# Fitting a minibinder to Immunity protein 35

The binder covered a patch of Immunity protein 35, from Pseudonocardiaceae, where a helix lay beside several strands and their loops. All structures and binding changes described here were computed, not measured.

Target (possibly one domain of the protein): MTCSDDHPSANGHAPATPDPELLNELAAIAHEDRPRLFAIYGTYRRDPHAPVLGWGIEFPTGGTLYRSAYDRAIHSADSAERVLEVHSLIGHVQLAWLDT

Starting binder: HLLAEFISAQLKYLLKIPKGGDLEKFREYRKEAMKAFRKAAEKLVKNGMSPEAAEELISMVDDFFDEEEEKTKELEAKQ

Computed backbone of the complex, before any changes:
Amino acid sequence: MTCSDDHPSANGHAPATPDPELLNELAAIAHEDRPRLFAIYGTYRRDPHAPVLGWGIEFPTGGTLYRSAYDRAIHSADSAERVLEVHSLIGHVQLAWLDT
Amino acid sequence: HLLAEFISAQLKYLLKIPKGGDLEKFREYRKEAMKAFRKAAEKLVKNGMSPEAAEELISMVDDFFDEEEEKTKELEAKQ
Repeated sequence: MTCSDDHPSANGHAPATPDPELLNELAAIAHEDRPRLFAIYGTYRRDPHAPVLGWGIEFPTGGTLYRSAYDRAIHSADSAERVLEVHSLIGHVQLAWLDT
Repeated sequence: HLLAEFISAQLKYLLKIPKGGDLEKFREYRKEAMKAFRKAAEKLVKNGMSPEAAEELISMVDDFFDEEEEKTKELEAKQ
């Protein structure tokens, strides 16, 4: 295996720059493994004019972040479906995937 | 918004229920969660919700935890 001197842009004293091949590989991974954007929306069961609304992202490798429109905190969850389940306890709500 | 604190408690406590099959840990978590839900329900009543509607919300959360407790008991029995 060759040493670090094999990089075309390296001259032994240059400031470290990212390896171009690694950057391309990371960009591809970032695109393929990007989180999916979703919304939860609907109303409170006892008042069809009282809104339930929020947004989140779900990572394909696991884990979800969610923020209600009415709460400043960002919450973690196992999945978007779990967020839907929790909101469905008191609401008539739907989950919609917002990205393409 | 009227439901904001109750929804916040749902997000804080119902998304992170312990899943490890430790019934004592689950019951401790449930006790802490129910304190927060009751406090949020008291605010709802203070802000105009009927006591009956607030009691229903508490009962729905309590039923949710009852189901989760049964799952925890089953996991604990499996070891």

The target's helix presented V83, V86, H87, L89 and I90, with charges at R82 and E85. Its strands contributed Y44, Y66, H75 and A77, and its loops R46, D71 and D78. The 79-residue binder met this surface mainly through helix 1, the following loop and helix 3. Each mutant was compared with the working design, the best so far.

## 1. F6V, L11Y and L15K

This mutant was predicted to be very harmful, and gave no reliable complex. In helix 1, F6 had rested on the target's I90, and L11 on its Y66, H75 and H87. Loop residue L15 had covered target A77, R82, V83 and V86, a largely nonpolar spot probably ill suited to lysine.

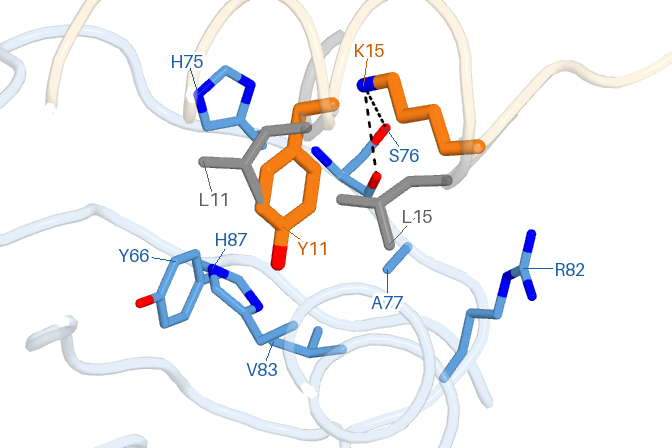
L11Y and L15K near target Y66, H75 and V83, with old side chains gray, new ones orange and target residues blue. Throughout, dashed lines are the polar contacts of just the one model drawn; the text follows the consensus of the predictions, so the two can differ.

## 2. L3P, A53D and E56L

The prediction for these edits was harmful. In helix 3, D53 gained a salt bridge to the target's R46, while L56 traded one for simple packing. Proline, which can disturb helices, lost the contact L3 had made from helix 1 to target Y44.

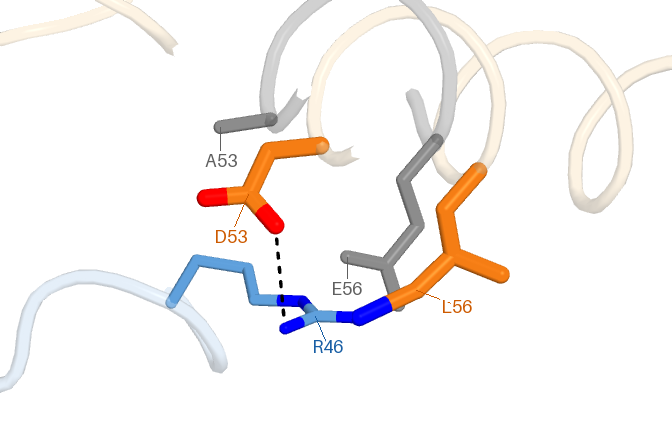
A53D and E56L beside target R46.

## 3. A4G and E68D

This pair was also predicted to be harmful. In helix 3, D68 kept the salt bridge to target R82. Glycine removed a faint touch on target Y70 and may have loosened helix 1, while the binder's L11 lost target H87.

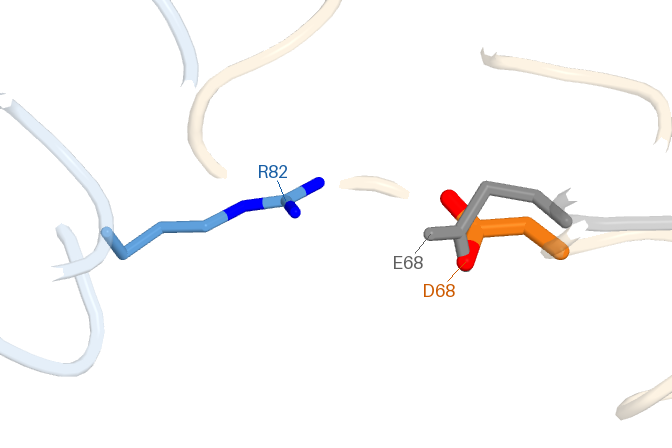
E68D beside target R82.

## 4. F6L and L14I

These helix 1 edits were predicted to be severely harmful, leaving no trustworthy pose. F6 had touched target I90, while L14 had lain on target V86 and hydrogen-bonded through its backbone to R82. Both replacements were hydrophobic, so shape may have mattered.

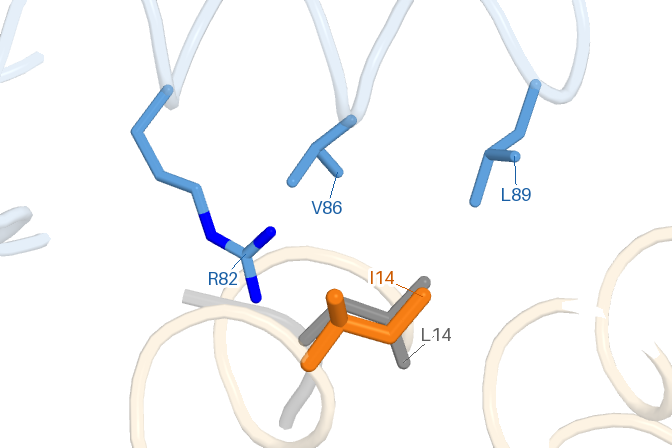
L14I near target R82, V86 and L89.

## 5. E56Y and F64M

In the prediction, this helix 3 pair was very harmful, and the binder could not be placed with confidence. Tyrosine lacked the charge E56 had offered target R46, and methionine lacked the ring F64 had laid against target R82 and L89. Either loss could have been responsible.

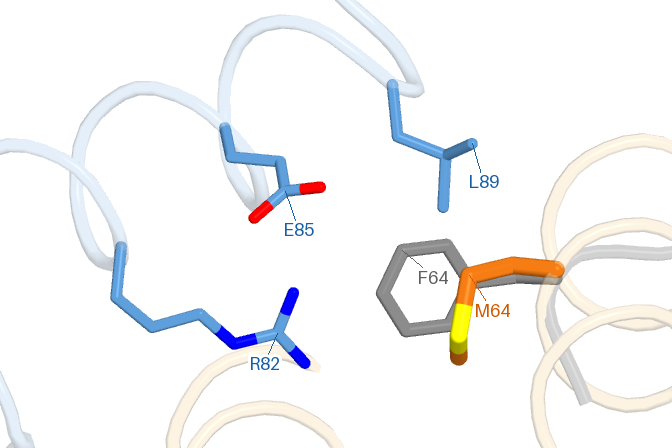
F64M near target R82, E85 and L89.

## 6. E56D and E68Q

Though conservative, these edits were predicted to be harmful. D56 still paired with target R46, but neutral Q68 only grazed target R82. That lost salt bridge was a plausible cause, although the binder's M60 also shifted from target L89 to I90.

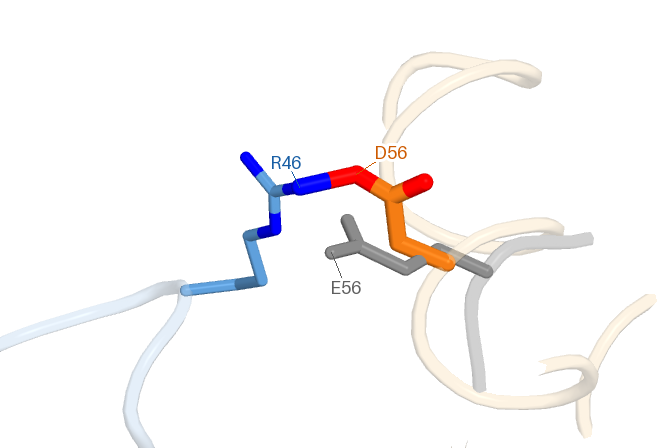
E56D beside target R46.

## 7. H1M, A4V and L14F

The predicted effect was harmful. V4 gained target Y70 and D71, and F14 added target L89 to the existing contacts. However, terminal M1 gave up most of the histidine's packing on target P51 and Y70. The binder's L15 also lost target V83, and E68 its salt bridge, perhaps outweighing the gains.

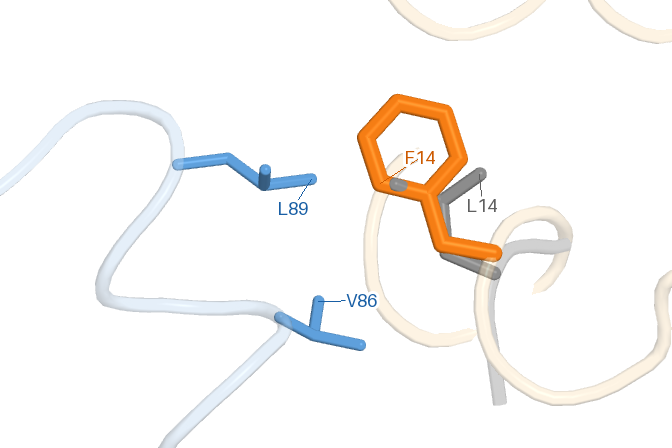
L14F near target V86 and L89.

## 8. L2I and Q10M

This mutant was predicted to be very helpful and became the working design. In helix 1, Q10 had hydrogen-bonded to the backbone of target V86 and touched I90. Methionine gave up that bond but packed against V86, L89 and I90, a hydrophobic cluster suited to its flexible, nonpolar chain. The binder's I7 also replaced F6 on I90. Position 2 made no lasting contact either way, so Q10M was the likelier contributor, though it was never tested alone.

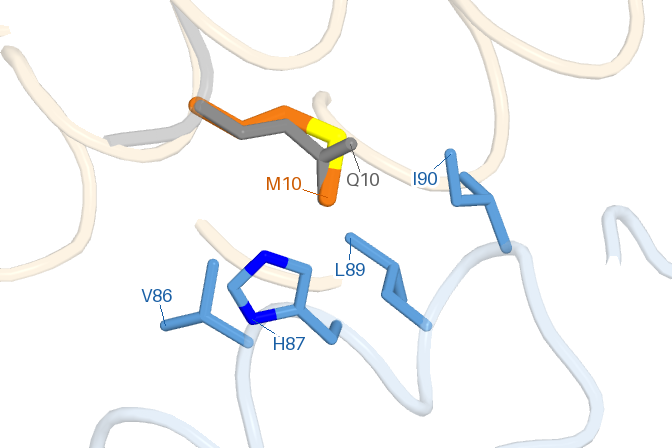
Q10M among target V86, H87, L89 and I90.

## 9. H1L, L11K and K19P

Together these were predicted to be helpful, and all three were carried forward. K11 kept target H75 and exchanged the leucine's other packing for a salt bridge to D71, suggesting that this site could use a charge. L1 only brushed the target, and loop residue P19 lost the lysine's salt bridge to target D78. Meanwhile, the binder's L15 gained target H75 and a backbone hydrogen bond to D78, possibly because proline had reshaped the loop.

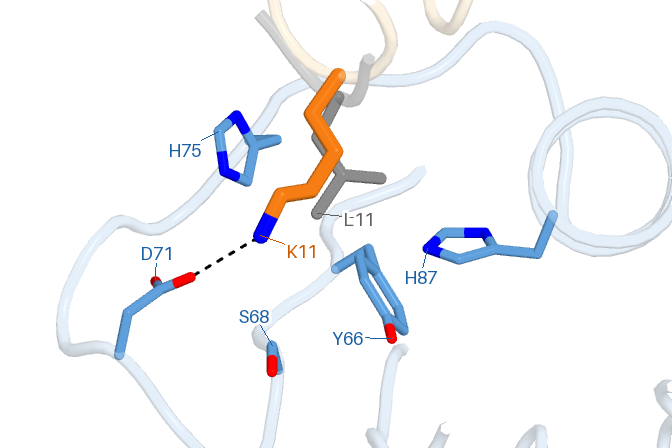
L11K near target Y66, D71 and H75.

## 10. L15A and E68A

Trimming both side chains was predicted to be highly harmful, and no credible complex emerged. Alanine was probably too small to replace L15 across target H75, A77, V83 and V86, and it could not make E68's salt bridge to target R82.

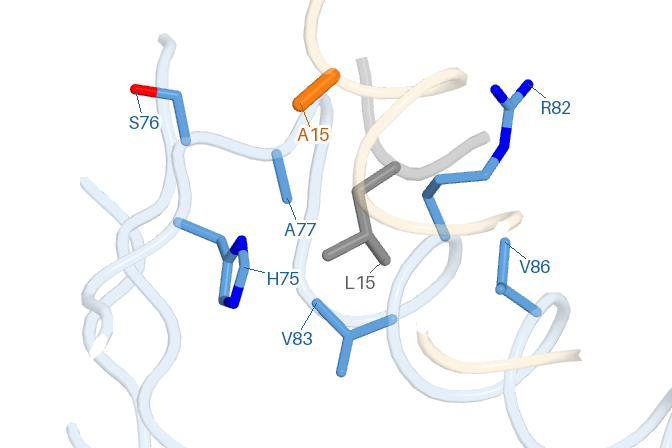
L15A, laid onto the earlier design's pose, near target H75, A77, V83 and V86.

## 11. K11F, L15N and E56R

This combination was predicted to be very harmful, again without a dependable pose. It removed the charges that had paired with target D71 and R46, put a like charge near the latter, and made position 15 polar. Any of these could have mattered.

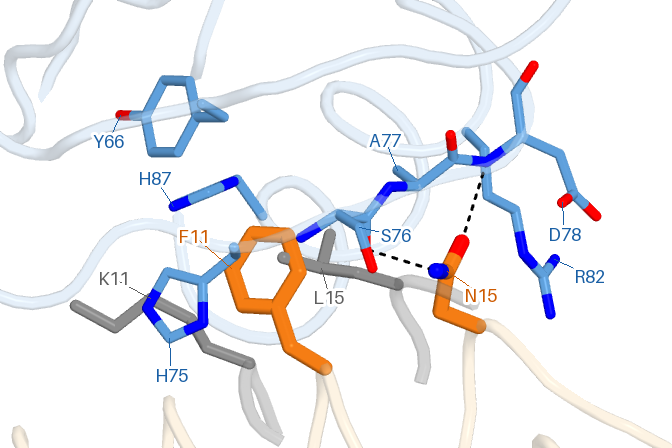
L15N and K11F near target Y66, H75 and A77.

## 12. L15F, A53L and E56S

These edits were predicted to be harmful. F15 kept the leucine's contacts and added target Y66 and H87, while L53 settled against target R46. S56, however, lost the salt bridge to R46, which the extra packing may not have repaid.

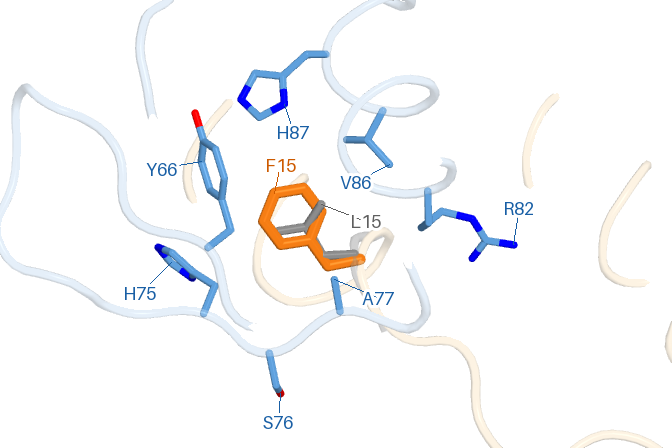
L15F among target Y66, H75, V86 and H87.

## 13. I7Y, L15Y and P19L

The predicted outcome was very harmful. In helix 1, Y7 hydrogen-bonded to target H87 but lost Y44. Y15 gained H87 but lost target V83, and L19 stayed clear of the target. The binder's M60 and F64 both shed contacts with the target helix, suggesting that the bulky rings had displaced helix 3.

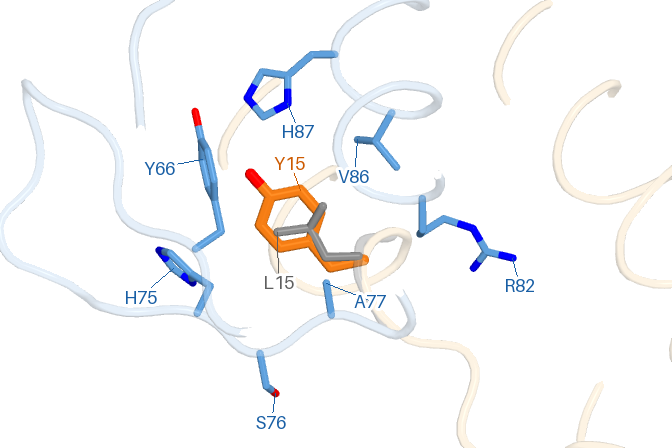
L15Y near target H75, A77, V86 and H87.

## 14. L1K, L3Y and E68D

This mutant was predicted to be harmful. K1 lost only faint contacts, Y3 gained target Y44 and I90, and D68 still paired with target R82. The binder's M60 lost I90, but the contacts gave no clear explanation.

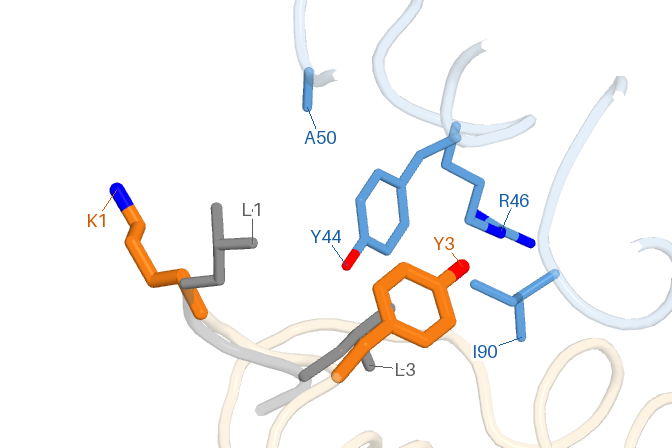
L3Y and L1K near target Y44, R46, A50 and I90.

## 15. K11L, L15Q and M60L

A very harmful effect was predicted here. Restoring L11 regained target Y66 but broke the salt bridge to D71. Q15 lost target H75 and set a polar amide against V83 and V86. In helix 3, L60 scarcely reached target L89 and I90, where the longer methionine had packed.

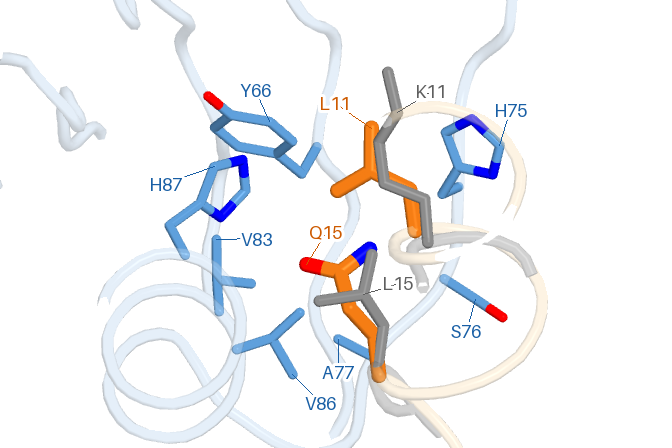
L15Q and K11L near target Y66, H75, V83 and V86.

## 16. L14N and L57F

These edits were predicted to be severely harmful, with no reliable placement of the binder. Asparagine was probably a poor substitute for L14 against target V86. In helix 3, L57 had only skimmed target R46 and I90, so a ring there might instead have disturbed the binder's own packing.

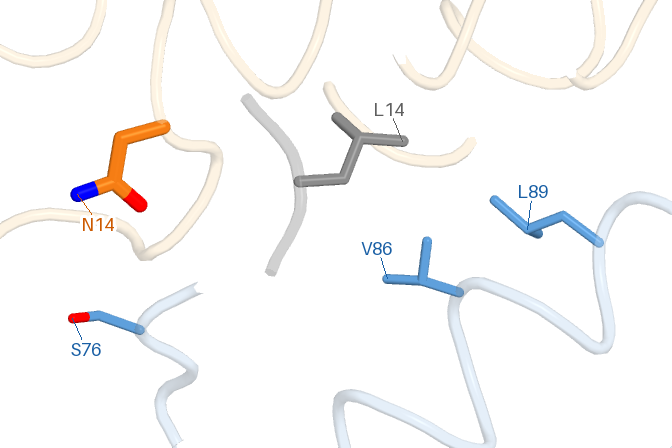
L14N, laid onto the earlier design's pose, near target S76, V86 and L89.

## What the target wants from a binder

Mutant 9 was the best overall, carrying H1L, L2I, Q10M, L11K and K19P. It had a confidently modelled interface and was predicted to bind far better than the start.

Final binder: LILAEFISAMKKYLLKIPPGGDLEKFREYRKEAMKAFRKAAEKLVKNGMSPEAAEELISMVDDFFDEEEEKTKELEAKQ

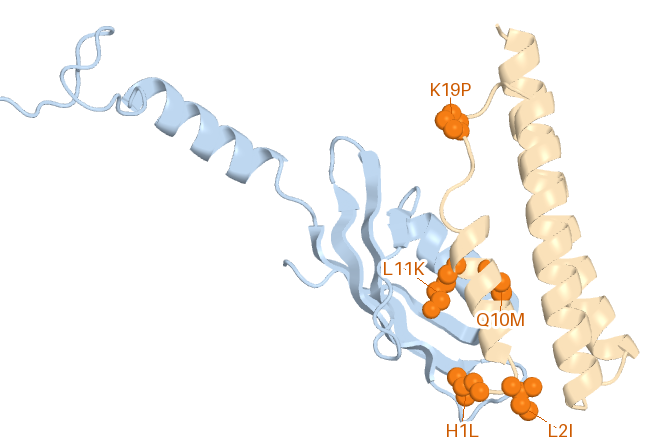
The final complex, with the target pale blue, the binder pale orange and side chains that differ from the start as orange spheres.

The predictions favored nonpolar cover for the target's V86, L89 and I90, supplied by the binder's I7, M10, L14, M60 and F64. They also favored leucine at binder position 15, against target H75, A77, V83 and V86, with its backbone bonded to D78. Around this core they favored complementary charges: binder K11 for target D71, E56 for R46, and E68 for R82.

Because edits always came in groups, these preferences remain inferences. The predictions argued against small, polar or aromatic replacements for L15, and against changing L14, E56 or E68, even conservatively. Above all, they discouraged adding bulk at the expense of existing salt bridges or packing on the target helix.